# Side-chain changes in a nanobody designed against a MaoC-like domain

The target, from a MaoC-like domain-containing protein of unclassified Chloroflexota, had the sequence: MYFEEFSQGDKFTTRSRVVTGTDIDIFAALTGATNALFLNEEFGKKQGFRGRIAPGMLILALAVGAQYSTGLFDHIVAFLGIDKLKFLSPVYPGDTIKYNVEVIEKRETERQGRGIVVFKWVGENQEGKSVLEAEGIFLIRKREIERA

The binder, a nanobody (VHH), began as: QVQLVESGGGLVQAGDSLRLSCAASGRTSSVKSMAWFRQAPGKEREFVAAILLDNGETYYADSVRGRFTISKDNAKNTVNLRMNSLKSEDTAIYYCAAFPFGAVLIGRPRESLGYWGQGTQVTVSS

Predicted complex (target, then binder):
Amino acid sequence: MYFEEFSQGDKFTTRSRVVTGTDIDIFAALTGATNALFLNEEFGKKQGFRGRIAPGMLILALAVGAQYSTGLFDHIVAFLGIDKLKFLSPVYPGDTIKYNVEVIEKRETERQGRGIVVFKWVGENQEGKSVLEAEGIFLIRKREIERA
Amino acid sequence: QVQLVESGGGLVQAGDSLRLSCAASGRTSSVKSMAWFRQAPGKEREFVAAILLDNGETYYADSVRGRFTISKDNAKNTVNLRMNSLKSEDTAIYYCAAFPFGAVLIGRPRESLGYWGQGTQVTVSS
């Protein structure tokens, strides 16, 4: 979507996605996030969880990925930042996550042809429990004005 | 580019069932999701149900969950809304919508966000 197509108060929900042990393994191998909490079921149980858990940063990356796959971000210029990030509940292999997305701010910039959109994200699992909250800040292209 | 034609509206009694259909034509390959919205007299247009066309995942407003079923008919390029246990509160103009994005628009809709049909009236008398 282009900048003009967003309005403050717009609300979307992404498709659901199963988070797998393979997702965690790939993330750990790629990033070096090889803590036993993410890779070892028995270590997770010893720490009071049901087993191994997904890294919080993986769940954040999936939030952004879910929005790219929808086409909402087809015309972004830049991902500028994340505010107010909180990890609220553990995510286990086999959990299904979807992301509720709200446009909470839309503002013009000095440079023409682009604008800033701020999205509030709430990730929720199959039980409706919040696993993540954050605000994503994006620079998004305006529709091209036909050349004179 | 995408044309939507709703059908199946009418006058029914409370407790009855009704089936709405939405036929899509034109550049339908760009459509990634379809939805039903409704507008009661004096109220804003509101989300009813949606379906993602790639995987068939469905979404419902709380007010209709368990009573309404959205489905697609790939052979006819249509999306249907089966409405069971109708109530007087379900009286509205029902609009079919098609979107070029794979997210479900849940809040207040805007005409600029997709393609919209003309609407079909559903009236539920007590």

The site centred on the target strand running through D10, K11, F12, T13 and T14. The binder's CDR3 loop paired with this strand backbone to backbone and also reached target M1, E5, S7, T70 and L72, while CDR2 met target T14, R15 and S16. Numbering is sequential along each chain and follows no antibody scheme.

All structures and binding effects were computed rather than measured, and may be mistaken. Each variant was made from the best binder so far, called the parent.

## 1. I106P

Binder I106 packed against target T13 and formed a backbone hydrogen bond with target K11. Carrying I106P, the binder was predicted to bind far less readily, and the parent was kept. No reliable complex emerged, plausibly because proline lacks the amide hydrogen used in this strand pairing.

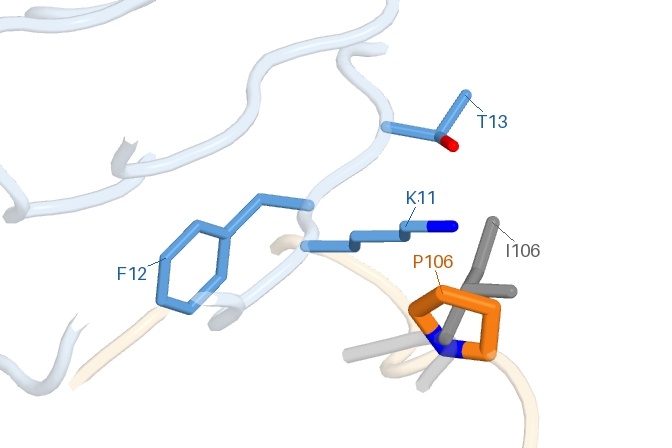
I106P is shown with target K11, F12 and T13, the old side chain in gray, the new in orange and target residues in blue. In every panel, a dashed line is a polar contact in that particular model; some don't hold up in repeat predictions, and the text doesn't count them.

## 2. F101L

Binder F101 rested against target M1, F12 and L72. The binder bearing F101L was predicted to engage the target more tightly, and became the parent. L101 touched target M1 and G71, and binder Y59 gained packing against target T13. The smaller, more flexible leucine may have fitted this largely nonpolar patch better.

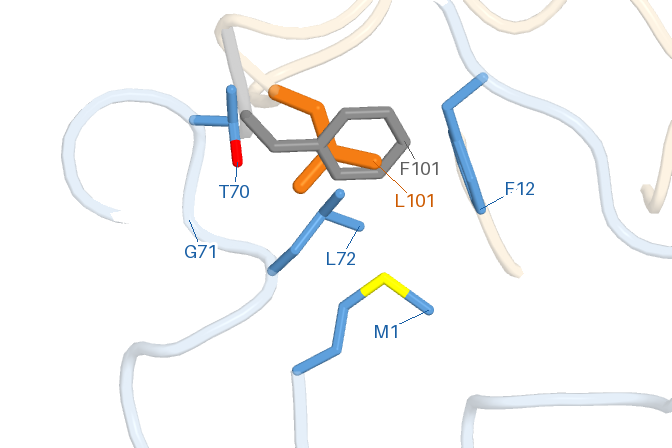
F101L is shown with target M1, F12, T70, G71 and L72.

## 3. N55D+G102P+L105V

Binder N55 grazed target R15, G102 made a backbone hydrogen bond with target T70, and L105 lay against target F12. With N55D+G102P+L105V, the binder was expected to bind far less tightly, so the parent stood. It could not be placed with confidence. Proline may have disrupted the backbone geometry at 102, although no change was isolated.

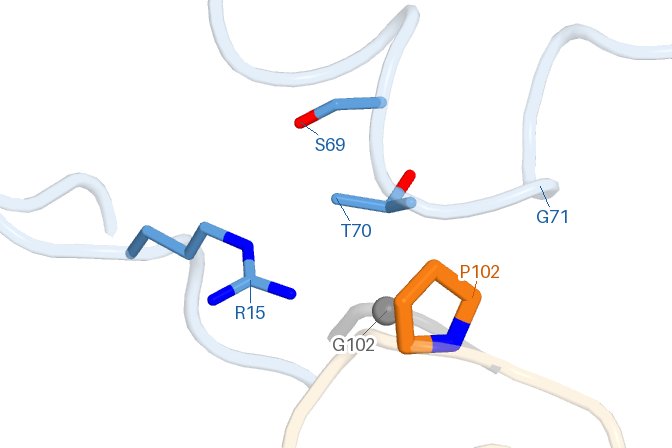
G102P is shown with target R15, S69, T70 and G71.

## 4. A103G

Binder A103 nestled among target F12, T70 and L72. In the A103G variant, predicted binding was far weaker than in the parent, which was retained. No convincing pose was found. With the loop in this arrangement, removing the methyl group probably cost both packing and rigidity.

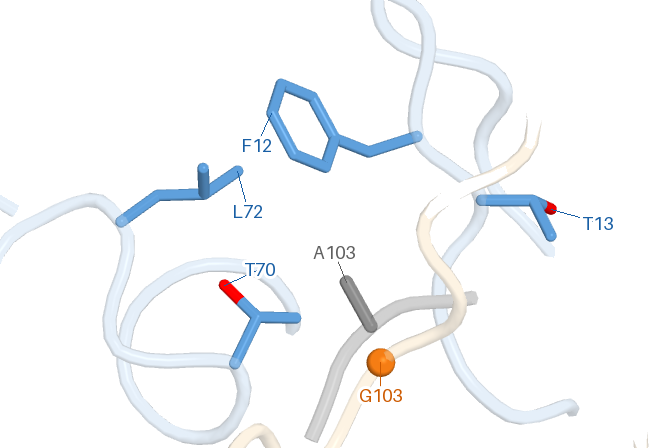
A103G is shown with target F12, T13, T70 and L72.

## 5. L101Y+A103M+L113I

Binder L101 touched target M1 and G71, A103 touched target F12, T70 and L72, and L113 touched target M1. In the model, L101Y+A103M+L113I appeared to compromise binding severely and was dropped. Y101 kept only target M1, M103 added target T13, and I113 merely brushed target M1, E5 and D10. The larger residues may have crowded the patch, but the contacts do not explain so large a loss.

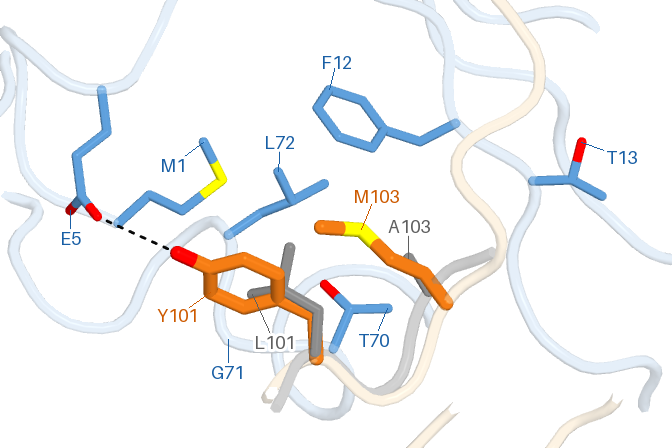
L101Y+A103M is shown with target residues including M1, F12, T70 and L72.

## 6. L101F+R110Y

Binder L101 contacted target M1 and G71, while R110 formed a salt bridge with target D10 and hydrogen bonds with target S7 and the E5 backbone. L101F+R110Y rendered the modelled binder far less adherent, and the parent remained. No dependable pose resulted. Since the starting design had accommodated F101, losing the positive charge beside acidic target residues seems the likelier cause.

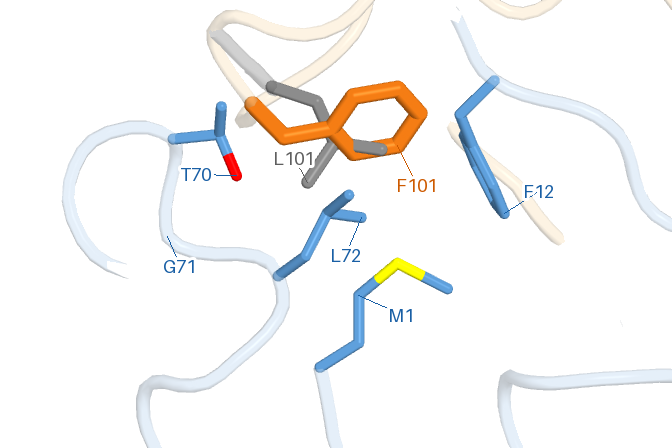
L101F is shown with target M1, F12, T70, G71 and L72.

## 7. V104L+R110K

Binder V104 paired with the backbone of target T13, and R110 engaged target E5, S7 and D10. Carrying V104L+R110K, the binder was predicted to bind more readily, and both changes were adopted. L104 kept the backbone bond and added packing against target T13, while K110 preserved the salt bridge and hydrogen bonds.

Elsewhere, binder L101 gained target F12 as A103 lost it, Y59 lost its bond to target T14, and L113 left target M1. Added packing with a conserved charge may explain the gain, but neither change can be credited alone.

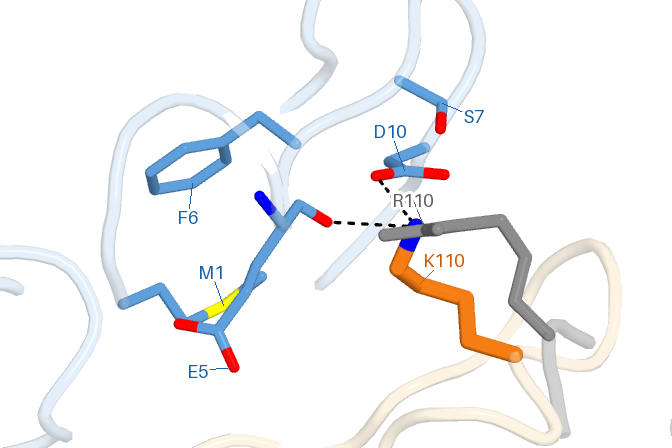
R110K is shown with target M1, E5, F6, S7 and D10.

## 8. R108S

Binder R108 formed a salt bridge with target D10 and a hydrogen bond with the backbone of target Q8. The binder bearing R108S was predicted to engage less tightly than the parent, so arginine stayed. S108 made no lasting contact, binder L101 lost target F12, and L113 regained target M1. Serine, short and neutral, presumably could not replace the charge pairing.

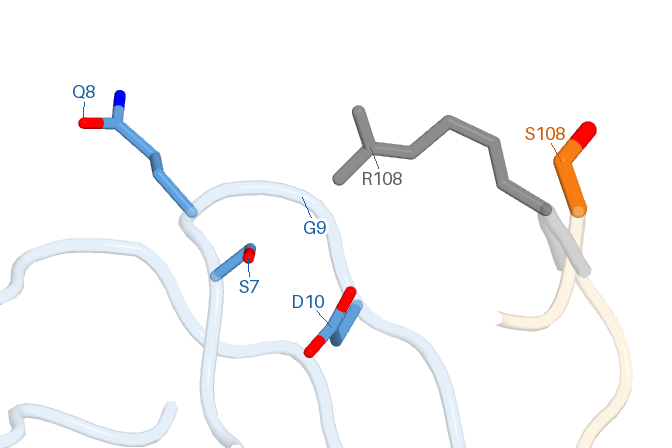
R108S is shown with target S7, Q8, G9 and D10.

## 9. L105W+R108L

Binder L105 leaned on target F12, and R108 held target Q8 and D10. With L105W+R108L, the binder was expected to bind far less tightly, and neither change was kept. Its placement was uncertain. Tryptophan's bulk may have compounded the loss of the salt bridge.

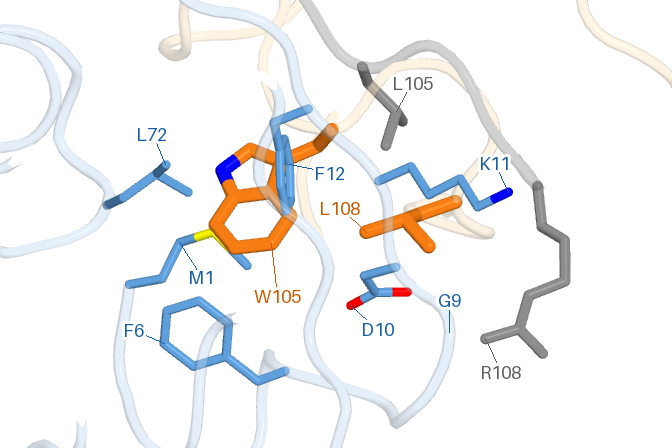
L105W+R108L is laid onto the parent's pose, with target residues including D10, K11 and F12.

## 10. D54E+L105I

Binder D54 formed a salt bridge with target R15, and L105 touched target F12. In the D54E+L105I variant, computed binding was about as strong as in the parent, which stayed in place. Both interactions survived, while binder L101 gained target L72 and L113 gained target M1. Conserving the acid and the aliphatic side chain apparently sufficed.

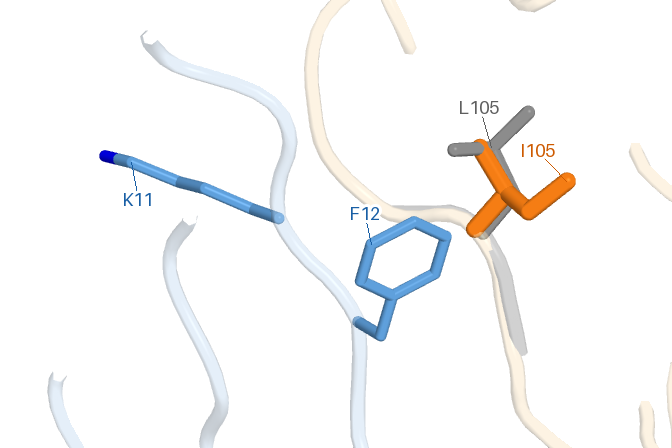
L105I is shown with target K11 and F12.

## 11. L105G+I106V

Binder L105 touched target F12, while I106 lay across target K11, F12 and T13 and bonded to the K11 backbone. By the prediction, L105G+I106V appeared to impair binding greatly and was discarded. No trustworthy pose was obtained. Shortening neighbouring side chains probably removed packing, and glycine may have loosened the loop.

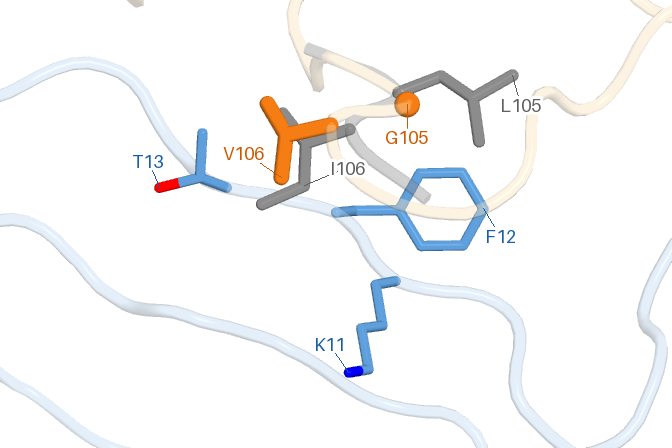
L105G+I106V is shown with target K11, F12 and T13.

## 12. L105V+I106P+G107R

Binder L105 contacted target F12, I106 paired with the backbone of target K11, and G107 only skimmed that lysine. L105V+I106P+G107R rendered the modelled binder more adherent, and this variant became the parent.

The strand pairing shifted by one residue. Binder V105 took over the backbone bond to target T13 from L104, and R107 took over the bond to target K11 while lying along target K11, F12 and T13. P106 packed against target F12, and L104 now sat among target F12, T70 and L72. Binder A103 left target T70 to pack against and pair with target R15, and Y59 regained its bond to target T14.

Proline, damaging alone in variant 1, was probably tolerated because position 106 no longer supplied a backbone bond. The gain could be assigned only to the combination.

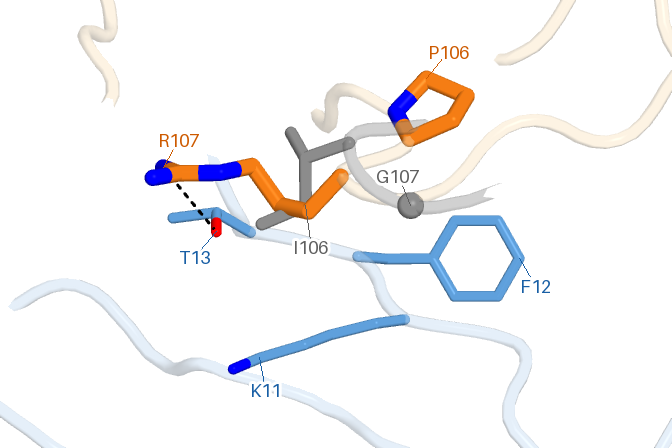
I106P+G107R is shown with target K11, F12 and T13.

## 13. N55D+E57D+L104V

Binder N55 scarcely reached target R15, E57 lay against target R15 and hydrogen-bonded to S16, and L104 contacted target F12, T70 and L72. Carrying N55D+E57D+L104V, the binder was predicted to bind less readily, so the parent was kept. D55 gained a salt bridge with target R15, but D57 lost its hydrogen bonds, and V104 exchanged target L72 for T13 and T14. Reduced reach at 57 and 104 may have outweighed the new charge pair.

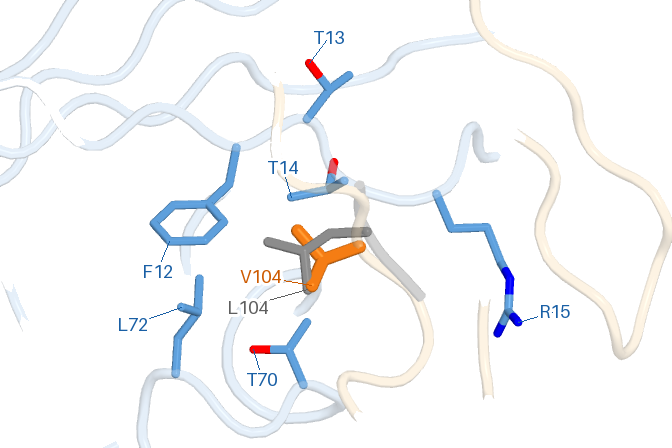
L104V is shown with target F12, T13, T14, R15, T70 and L72.

## 14. K32Y+A103G+R107L

Binder K32, in CDR1, had no persistent contact, whereas A103 engaged target R15 and R107 lay along target K11 to T13. The binder bearing K32Y+A103G+R107L was predicted to engage less tightly and was not adopted. Y32 found no partner, G103 kept its backbone bond but lost its packing, and L107 reproduced arginine's contacts. Binder E57 also lost packing against target R15, while L104 gained target T14. Thinner packing around target R15 is one possible, unisolated cause.

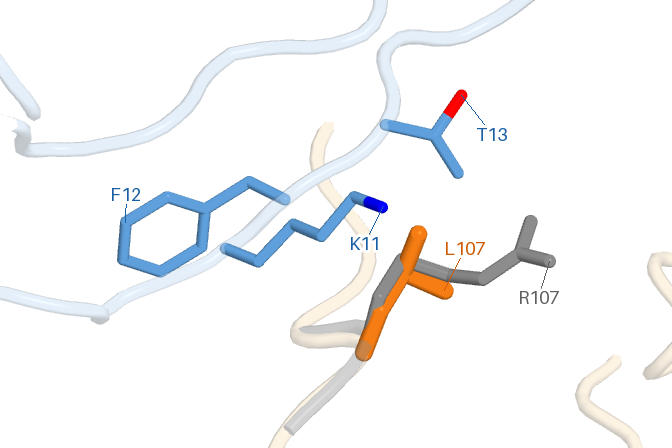
R107L is shown with target K11, F12 and T13.

## 15. D54E+N55W+V105Y

Binder D54 formed a salt bridge with target R15, N55 lightly touched the same residue, and V105 paired with target T13. With D54E+N55W+V105Y, the binder was expected to bind far less tightly, and the parent stood. No credible complex was modelled. As D54E had been tolerated in variant 10, crowding by one or both aromatic residues seems more likely.

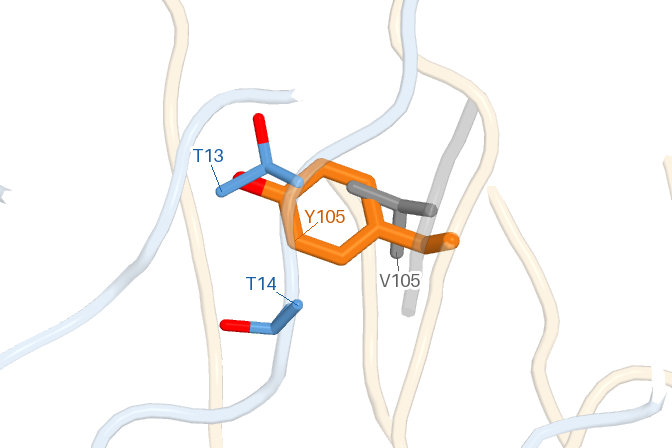
V105Y is shown with target T13 and T14.

## 16. L52D+L101F

Binder L52 packed against target R15, and L101 against target F12. In the L52D+L101F variant, predicted binding was far weaker than in the parent, which was retained. The pose was unresolved. Aspartate may have been a poor substitute for nonpolar packing, even beside arginine, and phenylalanine had already been less favored at 101.

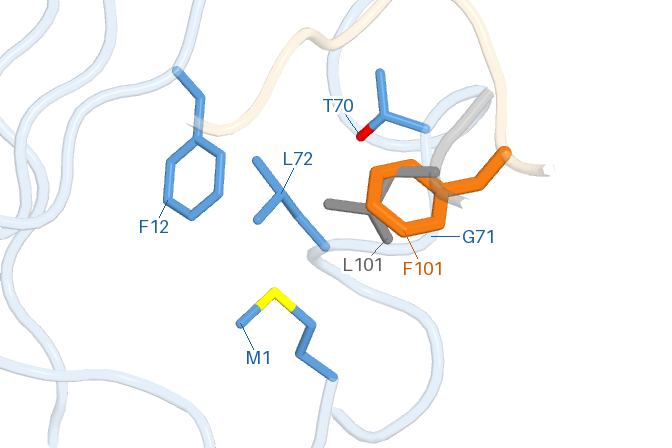
L101F is shown with target M1, F12, T70, G71 and L72.

## What the predictions favored

Variant 12 was the best design, with a confidently modelled interface and far better predicted binding than the start. It carried F101L+V104L+L105V+I106P+G107R+R110K: QVQLVESGGGLVQAGDSLRLSCAASGRTSSVKSMAWFRQAPGKEREFVAAILLDNGETYYADSVRGRFTISKDNAKNTVNLRMNSLKSEDTAIYYCAAFPLGALVPRRPKESLGYWGQGTQVTVSS

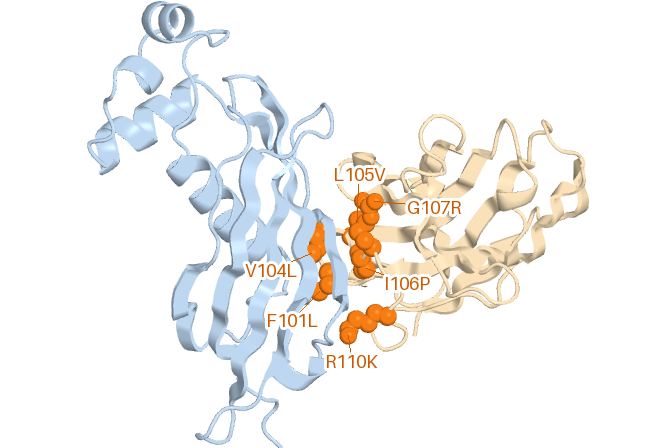
The final complex is shown with the target in pale blue, the binder in pale orange and side chains differing from the start as orange spheres.

The predictions favored a CDR3 that paired with the target backbone, with binder A103, V105 and R107 bonded to target R15, T13 and K11, and binder G102 to target T70. Around target F12, they favored moderately sized nonpolar residues, supplied by binder L101, L104 and P106.

Complementary charges flanked this core. Binder 110 suited a lysine or arginine facing target D10, and R108 ultimately paired with target E102 despite lying near the like charge of target K11. In CDR2, the preferred arrangement placed leucine at 52 and an acid at 54 against target R15, glutamate at 57 reaching target S16, and tyrosine at 59 over target T13 and T14.

The predictions disfavored variants with aromatic residues at binder 101 or 105, glycine at 103 or 105, or no positive charge at 108 or 110, although much of this evidence came from combined changes. They also argued against proline at positions making backbone bonds, accepting it at 106 only when the pairing had shifted to its neighbours.